The target is acylphosphatase from Nitrospirota: MPQIESIHIYVSGKVQGVGYRDFTQRRAADLQLKGYARNLADGRVEIEVEGERAKIEELVQSLRQGPPRSKVTAVDISWGPSSNRFHAFSIRS

The starting binder was a nanobody, numbered sequentially along its chain: QVQLVETGGGLVQPGGSLKLSCAASGSVSSISAMGWYRQAPGKQRELVATMSRLGNIKSEDSVKGRFTISRDNAKNTVYLQMNSLKPEDTAVYYCNAFVFGNSLKEYWGQGTQVTVSS

The two are predicted to dock like this:
């Protein structure tokens, strides 16, 4: 059985208004990861995702690069226990 | 702690080839993704190619078909085979590694110069 892990992610830089949440959703769907992405009032993007560890690592690598119009300056992560509470990867406001 | 050391740079004529190597040392068991970036004088550092733990490759459009990234996991080494080199490929090439533990850490090498000139 695949082991499901959870990670909470904050992305800093020029990351809002550049298609970042859509980019994140598409990558997460391709990797069969569940969770959400949302913009924060301080300019960061918040992402919480659950899934297989190796696929989460692939997502985080993609998030560090970001979509073409972005400029990612930091990616802060915090691993945690999975609650298996997500059924899809969504964009939140 | 991870140290990255690049080798294989040098001067080459247009159309030539070079193979870059980046050997990782230290706490290498936690390395997830490795890759290459480059920085030309007066330019920002840009992605060249990366390879994830799953073996997935992402590369810049301008180098697709000319540059090939590979890894030797037993040696903790990533390679960049550069063919059909052009003067616009002239830059310092940096090795990059992601390490996943309780936090994300990103490591960079010191860089190796690649110069493509007649």
């Amino acid at each position: 059985m695949p082991q499901i892990e959870s990670i909470h992610i904050y992305v800093s830089g020029k990351v809002q208004g550049v298609g970042y949440r859509d980019f994140t959703q598409r990558r997460a769907a391709d990797l069969q990861l569940k969770g959400y992405a949302r913009n924060l009032a301080d300019g960061r993007v918040e992402i919480e995702v659950e899934g297989e560890r190796a696929k989460i690592e692939e997502l985080v690598q993609s998030l560090r690069q970001g979509p073409p119009r972005s400029k990612v300056t930091a990616v802060d992560i915090s691993w945690g226990p999975s609650s298996n509470r997500f059924h899809a990867f969504s964009i939140r406001s | 702690q991870v140290q990255l050391v690049e080798t294989g740079g040098g001067l080459v004529q247009p159309g030539g080839s070079l193979k870059l190597s980046c050997a990782a040392s230290g706490s290498v068991s936690s390395i997830s993704a490795m890759g290459w970036y480059r920085q030309a004088p007066g330019k920002q550092r840009e992605l060249v190619a990366t390879m994830s733990r799953l073996g997935n490759i992402k590369s810049e459009d301008s180098v697709k078909g000319r540059f090939t990234i590979s890894r030797d996991n037993a040696k903790n080494t990533v390679y960049l085979q550069m063919n059909s080199l052009k003067p616009e490929d002239t830059a310092v090439y940096y090795c990059n590694a992601f390490v996943f533990g309780n936090s994300l850490k990103e490591y960079w090498g010191q860089g190796t110069q690649v110069t493509v000139s007649s």

All structures and binding effects below are predictions, and none should be taken as an experimental measurement.

## Trial 1: E106→D

In the E106→D variant, the predicted interaction with the target was strengthened. The shorter CDR3 side chain kept the salt bridge to target R64, while binder F100 gained contacts with the target's I7 and R53. Aspartate may have held the same charge pair with less flexibility. This variant became the reference.

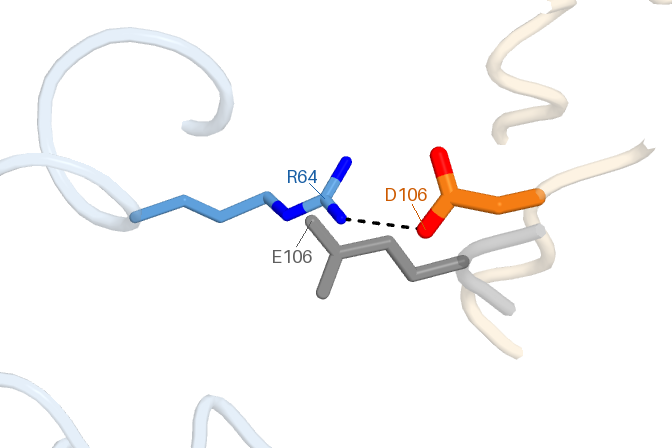
E106→D beside target R64, with the old side chain gray, the new one orange and target residues blue. Only one of the repeated predictions is pictured each time, with dashes for its possible hydrogen bonds; the text follows the consensus of the predictions, so the two can differ.

## Trial 2: L104→Y

The L104→Y change seemed to hurt predicted binding. In CDR3, leucine had rested against target V60, V75 and I77, whereas the tyrosine variant could not be placed reliably. That aliphatic patch may be a poor fit for a broad ring. L104 stayed.

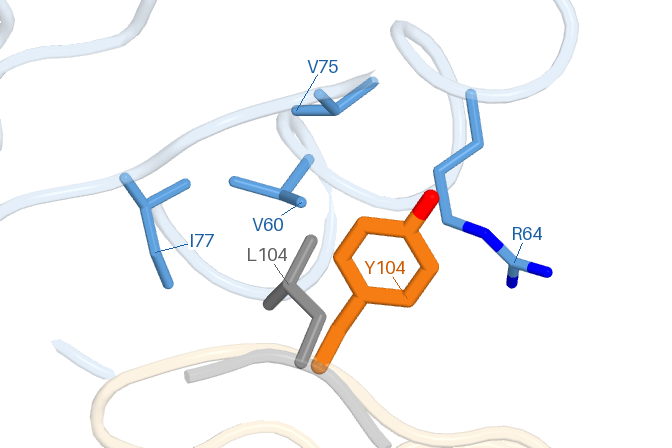
L104→Y with target V60, R64, V75 and I77.

## Trial 3: D106→P

The computed effect of D106→P on binding was strongly detrimental. No dependable arrangement of the complex emerged. Proline cannot pair with target R64 as aspartate had, and it also constrains the backbone, so either could have contributed. D106 was retained.

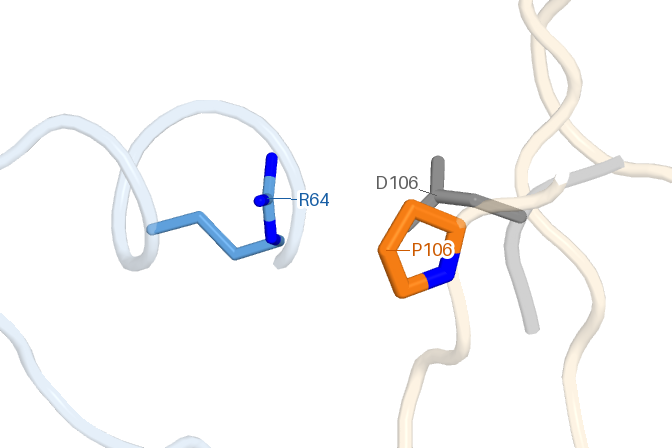
D106→P next to target R64.

## Trial 4: S32→N/N56→Y/K58→Q

Against the target, S32→N/N56→Y/K58→Q made for a better predicted binder. In CDR1, N32 preserved serine's hydrogen bond to target E57. In CDR2, Y56 traded a hydrogen bond to target E58 for packing against target R27, a common partnership for an aromatic ring. Q58 lay against target Q65, where lysine had hydrogen-bonded.

Binder A33 gained contact with target Q61, and framework residues Y37 and L47 engaged target Q65, although binder F100 lost target R53 and binder L54 lost target A54. No single mutation could be credited, and all three entered the reference.

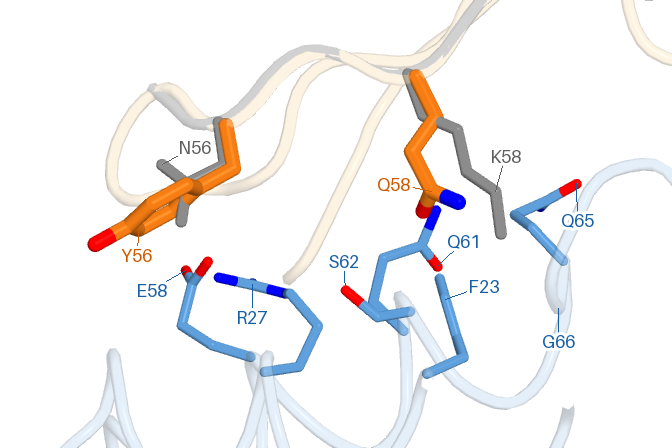
K58→Q and N56→Y near target R27, E58 and Q65, with the old binder overlaid on the new pose.

## Trial 5: T50→E/L54→I/D106→T

The modelled binding verdict on T50→E/L54→I/D106→T was much worse. In CDR2, T50 had only grazed target Q61 and Q65; glutamate hydrogen-bonded to both and formed a salt bridge with target R64. However, T106 lost aspartate's bridge to that arginine, I54 lost leucine's packing on target K55, and binder R53 lost its backbone hydrogen bond to target E58. The new polar contacts apparently did not compensate, and the set was dropped.

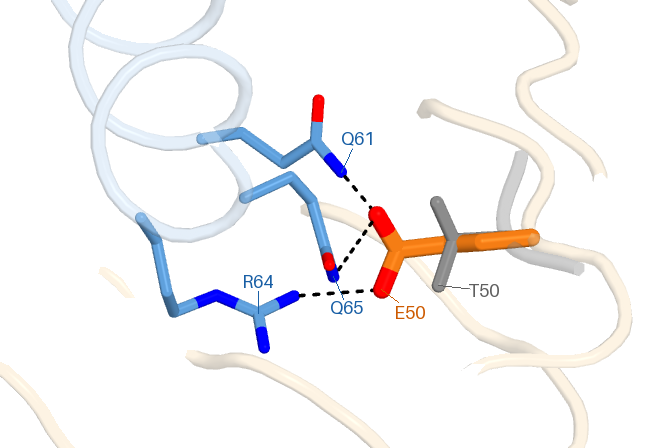
T50→E among target Q61, R64 and Q65.

## Trial 6: L54→Y

Next came L54→Y, which was predicted to hurt binding badly. Leucine had packed against target K55 and E58, with a backbone hydrogen bond to the latter; tyrosine touched only target A54. The hydrogen bonds from binder R53 to target E58 and from binder Y37 to target Q65 also disappeared, though binder G101 gained one to target W79. The ring probably displaced CDR2 from the helix. L54 stayed.

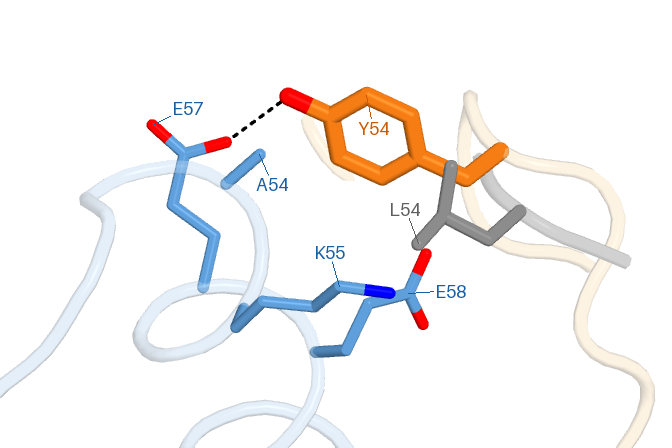
L54→Y with target A54, K55, E57 and E58.

## Trial 7: L54→A/F98→Y/F100→Y

In the L54→A/F98→Y/F100→Y variant, the computed interaction was greatly weakened. In CDR3, F98 had lain against target Q61 and R64, and F100 against target I7, E57, V60, I77 and W79. The mutations added hydroxyls to both rings and removed most of leucine's packing surface, but without a trustworthy pose their effects could not be separated. None was kept.

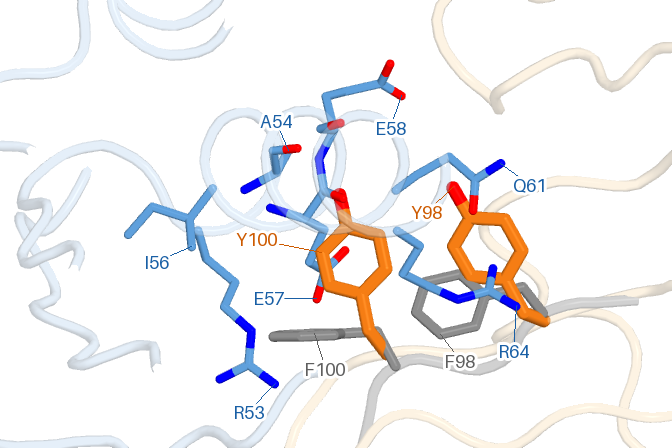
F100→Y and F98→Y overlaid on the earlier design's pose, near target E57, Q61 and R64.

## Trial 8: F98→Q

The F98→Q change seemed very damaging to predicted binding. Glutamine packed against target R64 and hydrogen-bonded to it, but lost phenylalanine's contact with target Q61. Binder T50 gained a hydrogen bond to Q61, while binder R53 lost its backbone bond to target E58. The ring's broad nonpolar face was probably worth more than the added polar bonds. F98 remained.

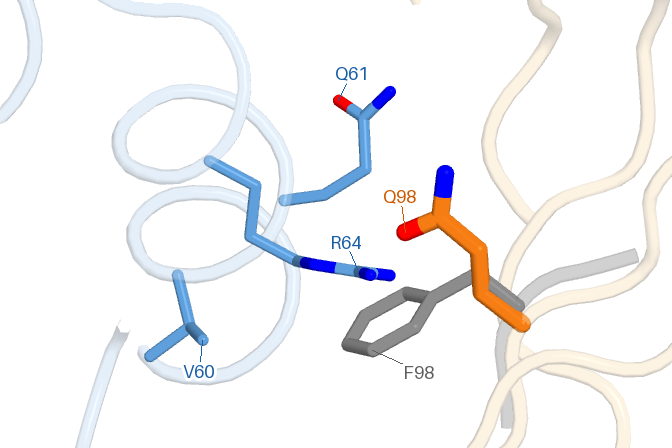
F98→Q with target V60, Q61 and R64.

## Trial 9: S103→D

The effect of S103→D on modelled binding was essentially neutral. Neither serine nor aspartate made lasting contact with the target from this CDR3 position, so the added charge apparently had no partner. The reference was unchanged.

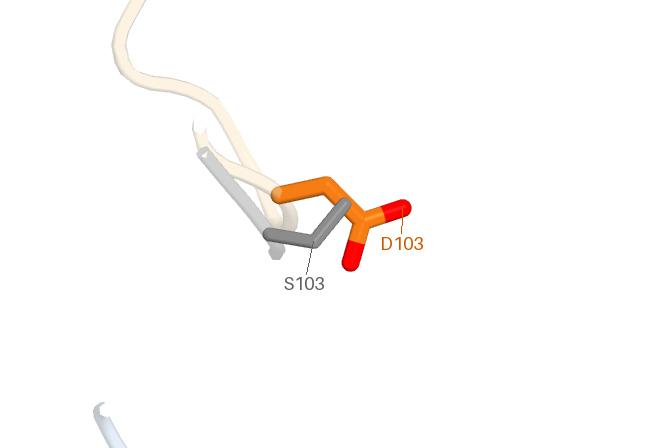
S103→D, with no target residue near enough to be drawn.

## Trial 10: S30→I/Q58→N/D106→E

Against the target, S30→I/Q58→N/D106→E made for a far worse predicted binder. In the reference, S30 in CDR1 had no stable contact, Q58 packed against target Q65, and D106 paired with target R64. The variant's position was too uncertain to assign new contacts. Restoring glutamate reversed the gain of trial 1, which may account for part of the loss. All three were discarded.

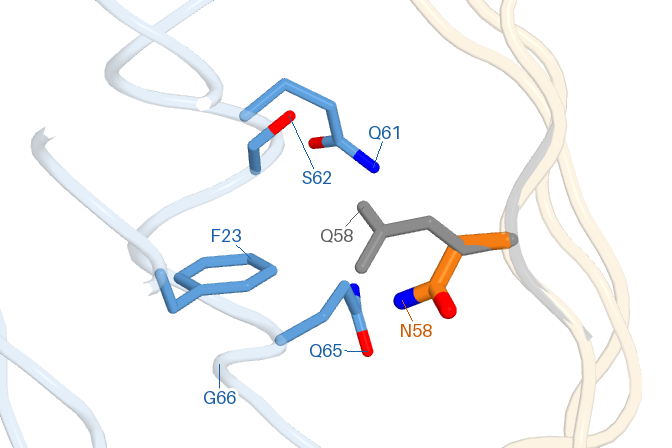
Q58→N overlaid on the earlier design's pose, near target Q61, S62 and Q65.

## Trial 11: F100→V

For F100→V, the computed binding verdict was a large improvement. Valine kept the packing on target E57 and V60 and gave up the ring's contacts with I7, I77 and W79. Elsewhere, binder T50 hydrogen-bonded to target Q61, binder N96 hydrogen-bonded to target R64, and binder F98 reached target V60. The smaller side chain plausibly let its neighbors settle closer to the helix. This variant became the reference.

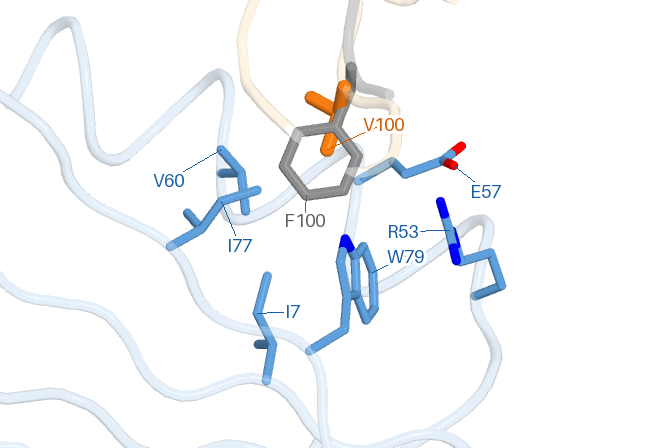
F100→V with target I7, E57, V60, I77 and W79.

## Trial 12: S52→N

With S52→N, binding was expected to suffer severely. Asparagine retained this CDR2 position's hydrogen bond to target E58, but binder R53 and L54 lost their backbone bonds to E58, and L54 left target K55. Even a modest increase in size seemed to disturb the loop's fit around the glutamate. S52 stayed.

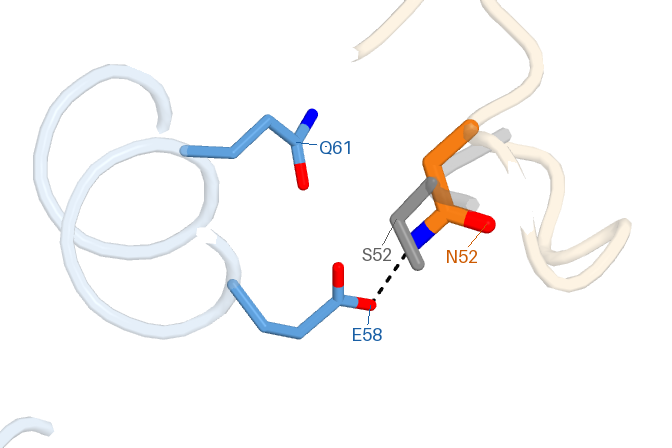
S52→N beside target E58 and Q61.

## Trial 13: S52→R

In the S52→R variant, the predicted interaction was sharply weakened. Arginine replaced serine's hydrogen bond with a salt bridge to target E58 and also reached target Q61, S62 and Q65, but its charge came close to target R27. Binder A33 lost target Q61, and binder Y37 and L47 lost target Q65. Crowding and repulsion probably outweighed the new bonds, and the mutation was dropped.

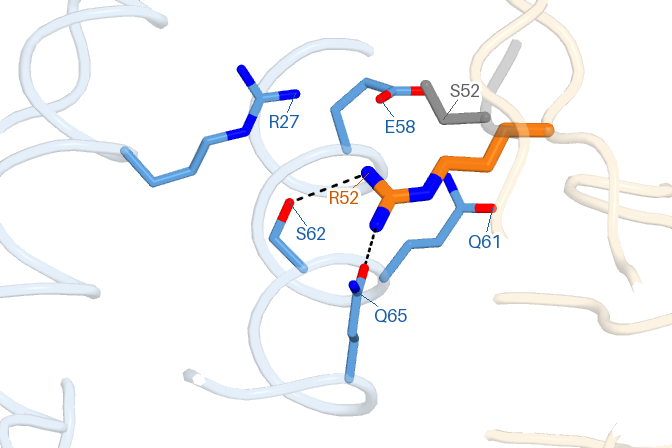
S52→R among target R27, E58, Q61, S62 and Q65.

## Trial 14: A33→S/S52→Y/L54→F

The A33→S/S52→Y/L54→F changes seemed to hurt modelled binding greatly. S33 added a hydrogen bond to alanine's packing on target Q61. Y52 spread across target E58, Q61 and S62, hydrogen-bonding to S62 instead of E58. F54, like tyrosine before it, touched only target A54. Binder L47, T50 and R53 each lost contacts. The pattern suggested excess bulk in CDR2, though no mutation was isolated. The reference stood.

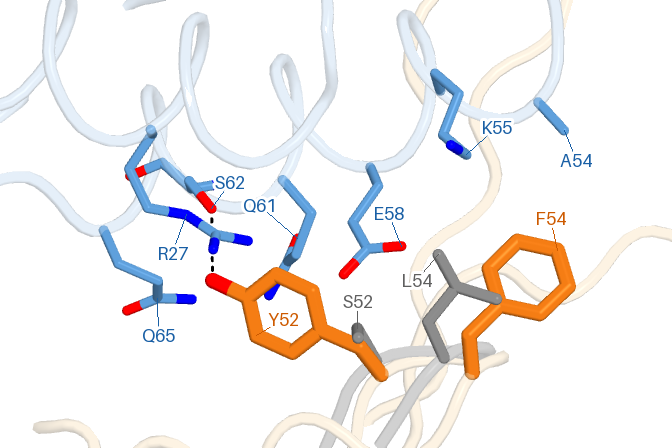
S52→Y and L54→F near target A54, K55, E58, Q61 and S62.

## Trial 15: S103→M

The predicted effect of S103→M on binding was about neutral. Serine had just brushed target I77, and methionine formed no persistent contact. As with aspartate, the side chain appeared to lie outside the working interface. S103 was left in place.

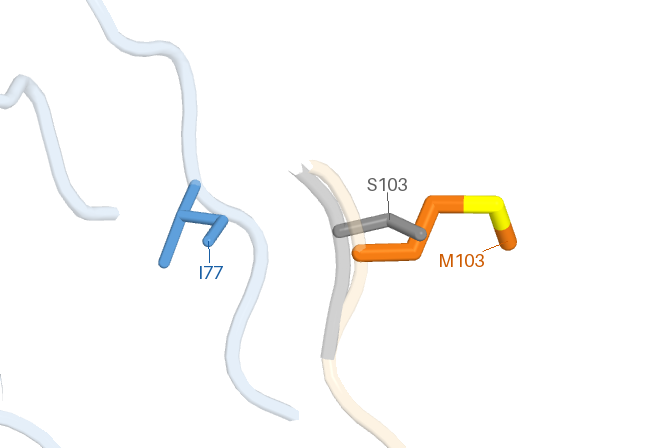
S103→M near target I77.

## Trial 16: S52→G

Against the target, S52→G made for a worse binder in the prediction. Glycine lost the hydrogen bond to target E58 and scarcely touched it, although binder Y56 gained contacts with target E58 and L31. The penalty was milder than for larger replacements, suggesting that this site needed both smallness and a hydrogen-bond donor. Serine was kept.

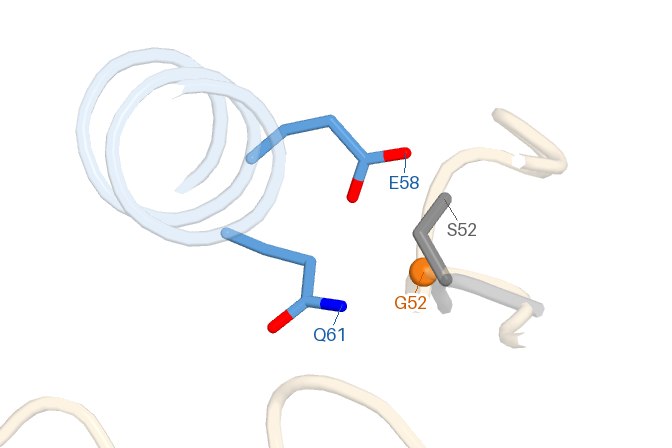
S52→G with target E58 and Q61.

## Trial 17: N96→Q

The verdict on N96→Q was that computed binding worsened. In CDR3, asparagine had hydrogen-bonded to target R64, whereas glutamine made only marginal contact. The extra methylene probably carried the amide out of position. N96 stayed.

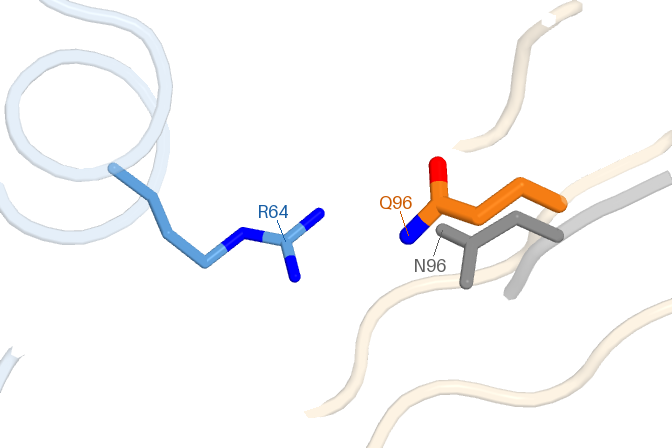
N96→Q next to target R64.

## Trial 18: L104→F

The L104→F mutation was predicted to harm binding substantially. Phenylalanine kept contact with target V75 but lost V60 and I77. Since both aromatic replacements fared worse than leucine, the problem was probably ring shape, beyond any effect of tyrosine's hydroxyl. L104 was retained.

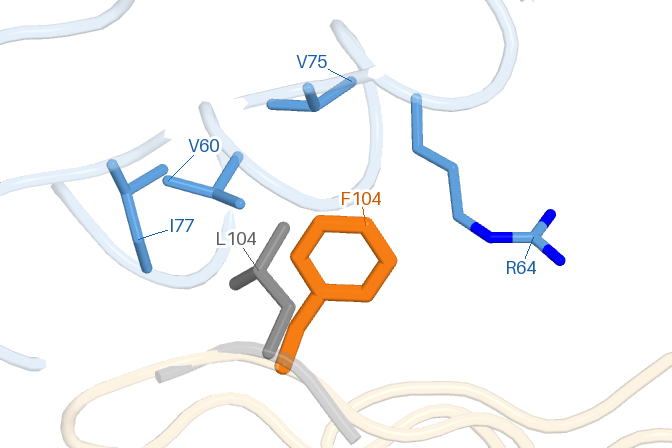
L104→F with target V60, R64, V75 and I77.

## What the predictions favor

The best design came from trial 11. It carried S32→N/N56→Y/K58→Q/F100→V/E106→D and was predicted to bind far better than the start, with a confidently modelled interface.

Its sequence was: QVQLVETGGGLVQPGGSLKLSCAASGSVSSINAMGWYRQAPGKQRELVATMSRLGYIQSEDSVKGRFTISRDNAKNTVYLQMNSLKPEDTAVYYCNAFVVGNSLKDYWGQGTQVTVSS

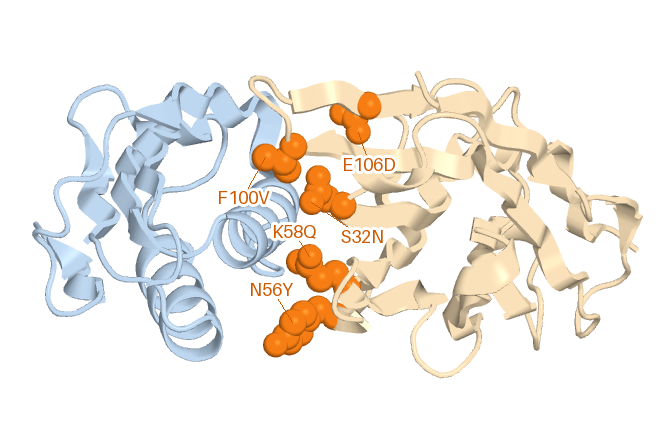
The final complex, with the target pale blue, the binder pale orange and side chains differing from the start as orange spheres.

The predictions favored a close fit along the target helix from E57 to Q65. Target E58 was best served by a small donor at binder position 52 and leucine at 54, which preserved the backbone bonds from binder R53 and L54. Target R64 favored short polar partners, aspartate at binder 106 and asparagine at 96, alongside phenylalanine at 98. The nonpolar patch of target V60, V75 and I77 favored aliphatic side chains, with leucine at binder 104 and compact valine at 100 against V60.

Binder N32 and R53 at target E57, Y56 at target R27, and Y37, L47 and Q58 around target Q65 supported this core, though none was tested alone. Binder position 103 was indifferent to both replacements tried.

The predictions argued against larger residues at binder 52, aromatic rings at 54 or 104, glutamine at 96 or 98, and proline at 106. Extra hydrogen bonds and salt bridges were not favored when they came at the expense of the surrounding fit.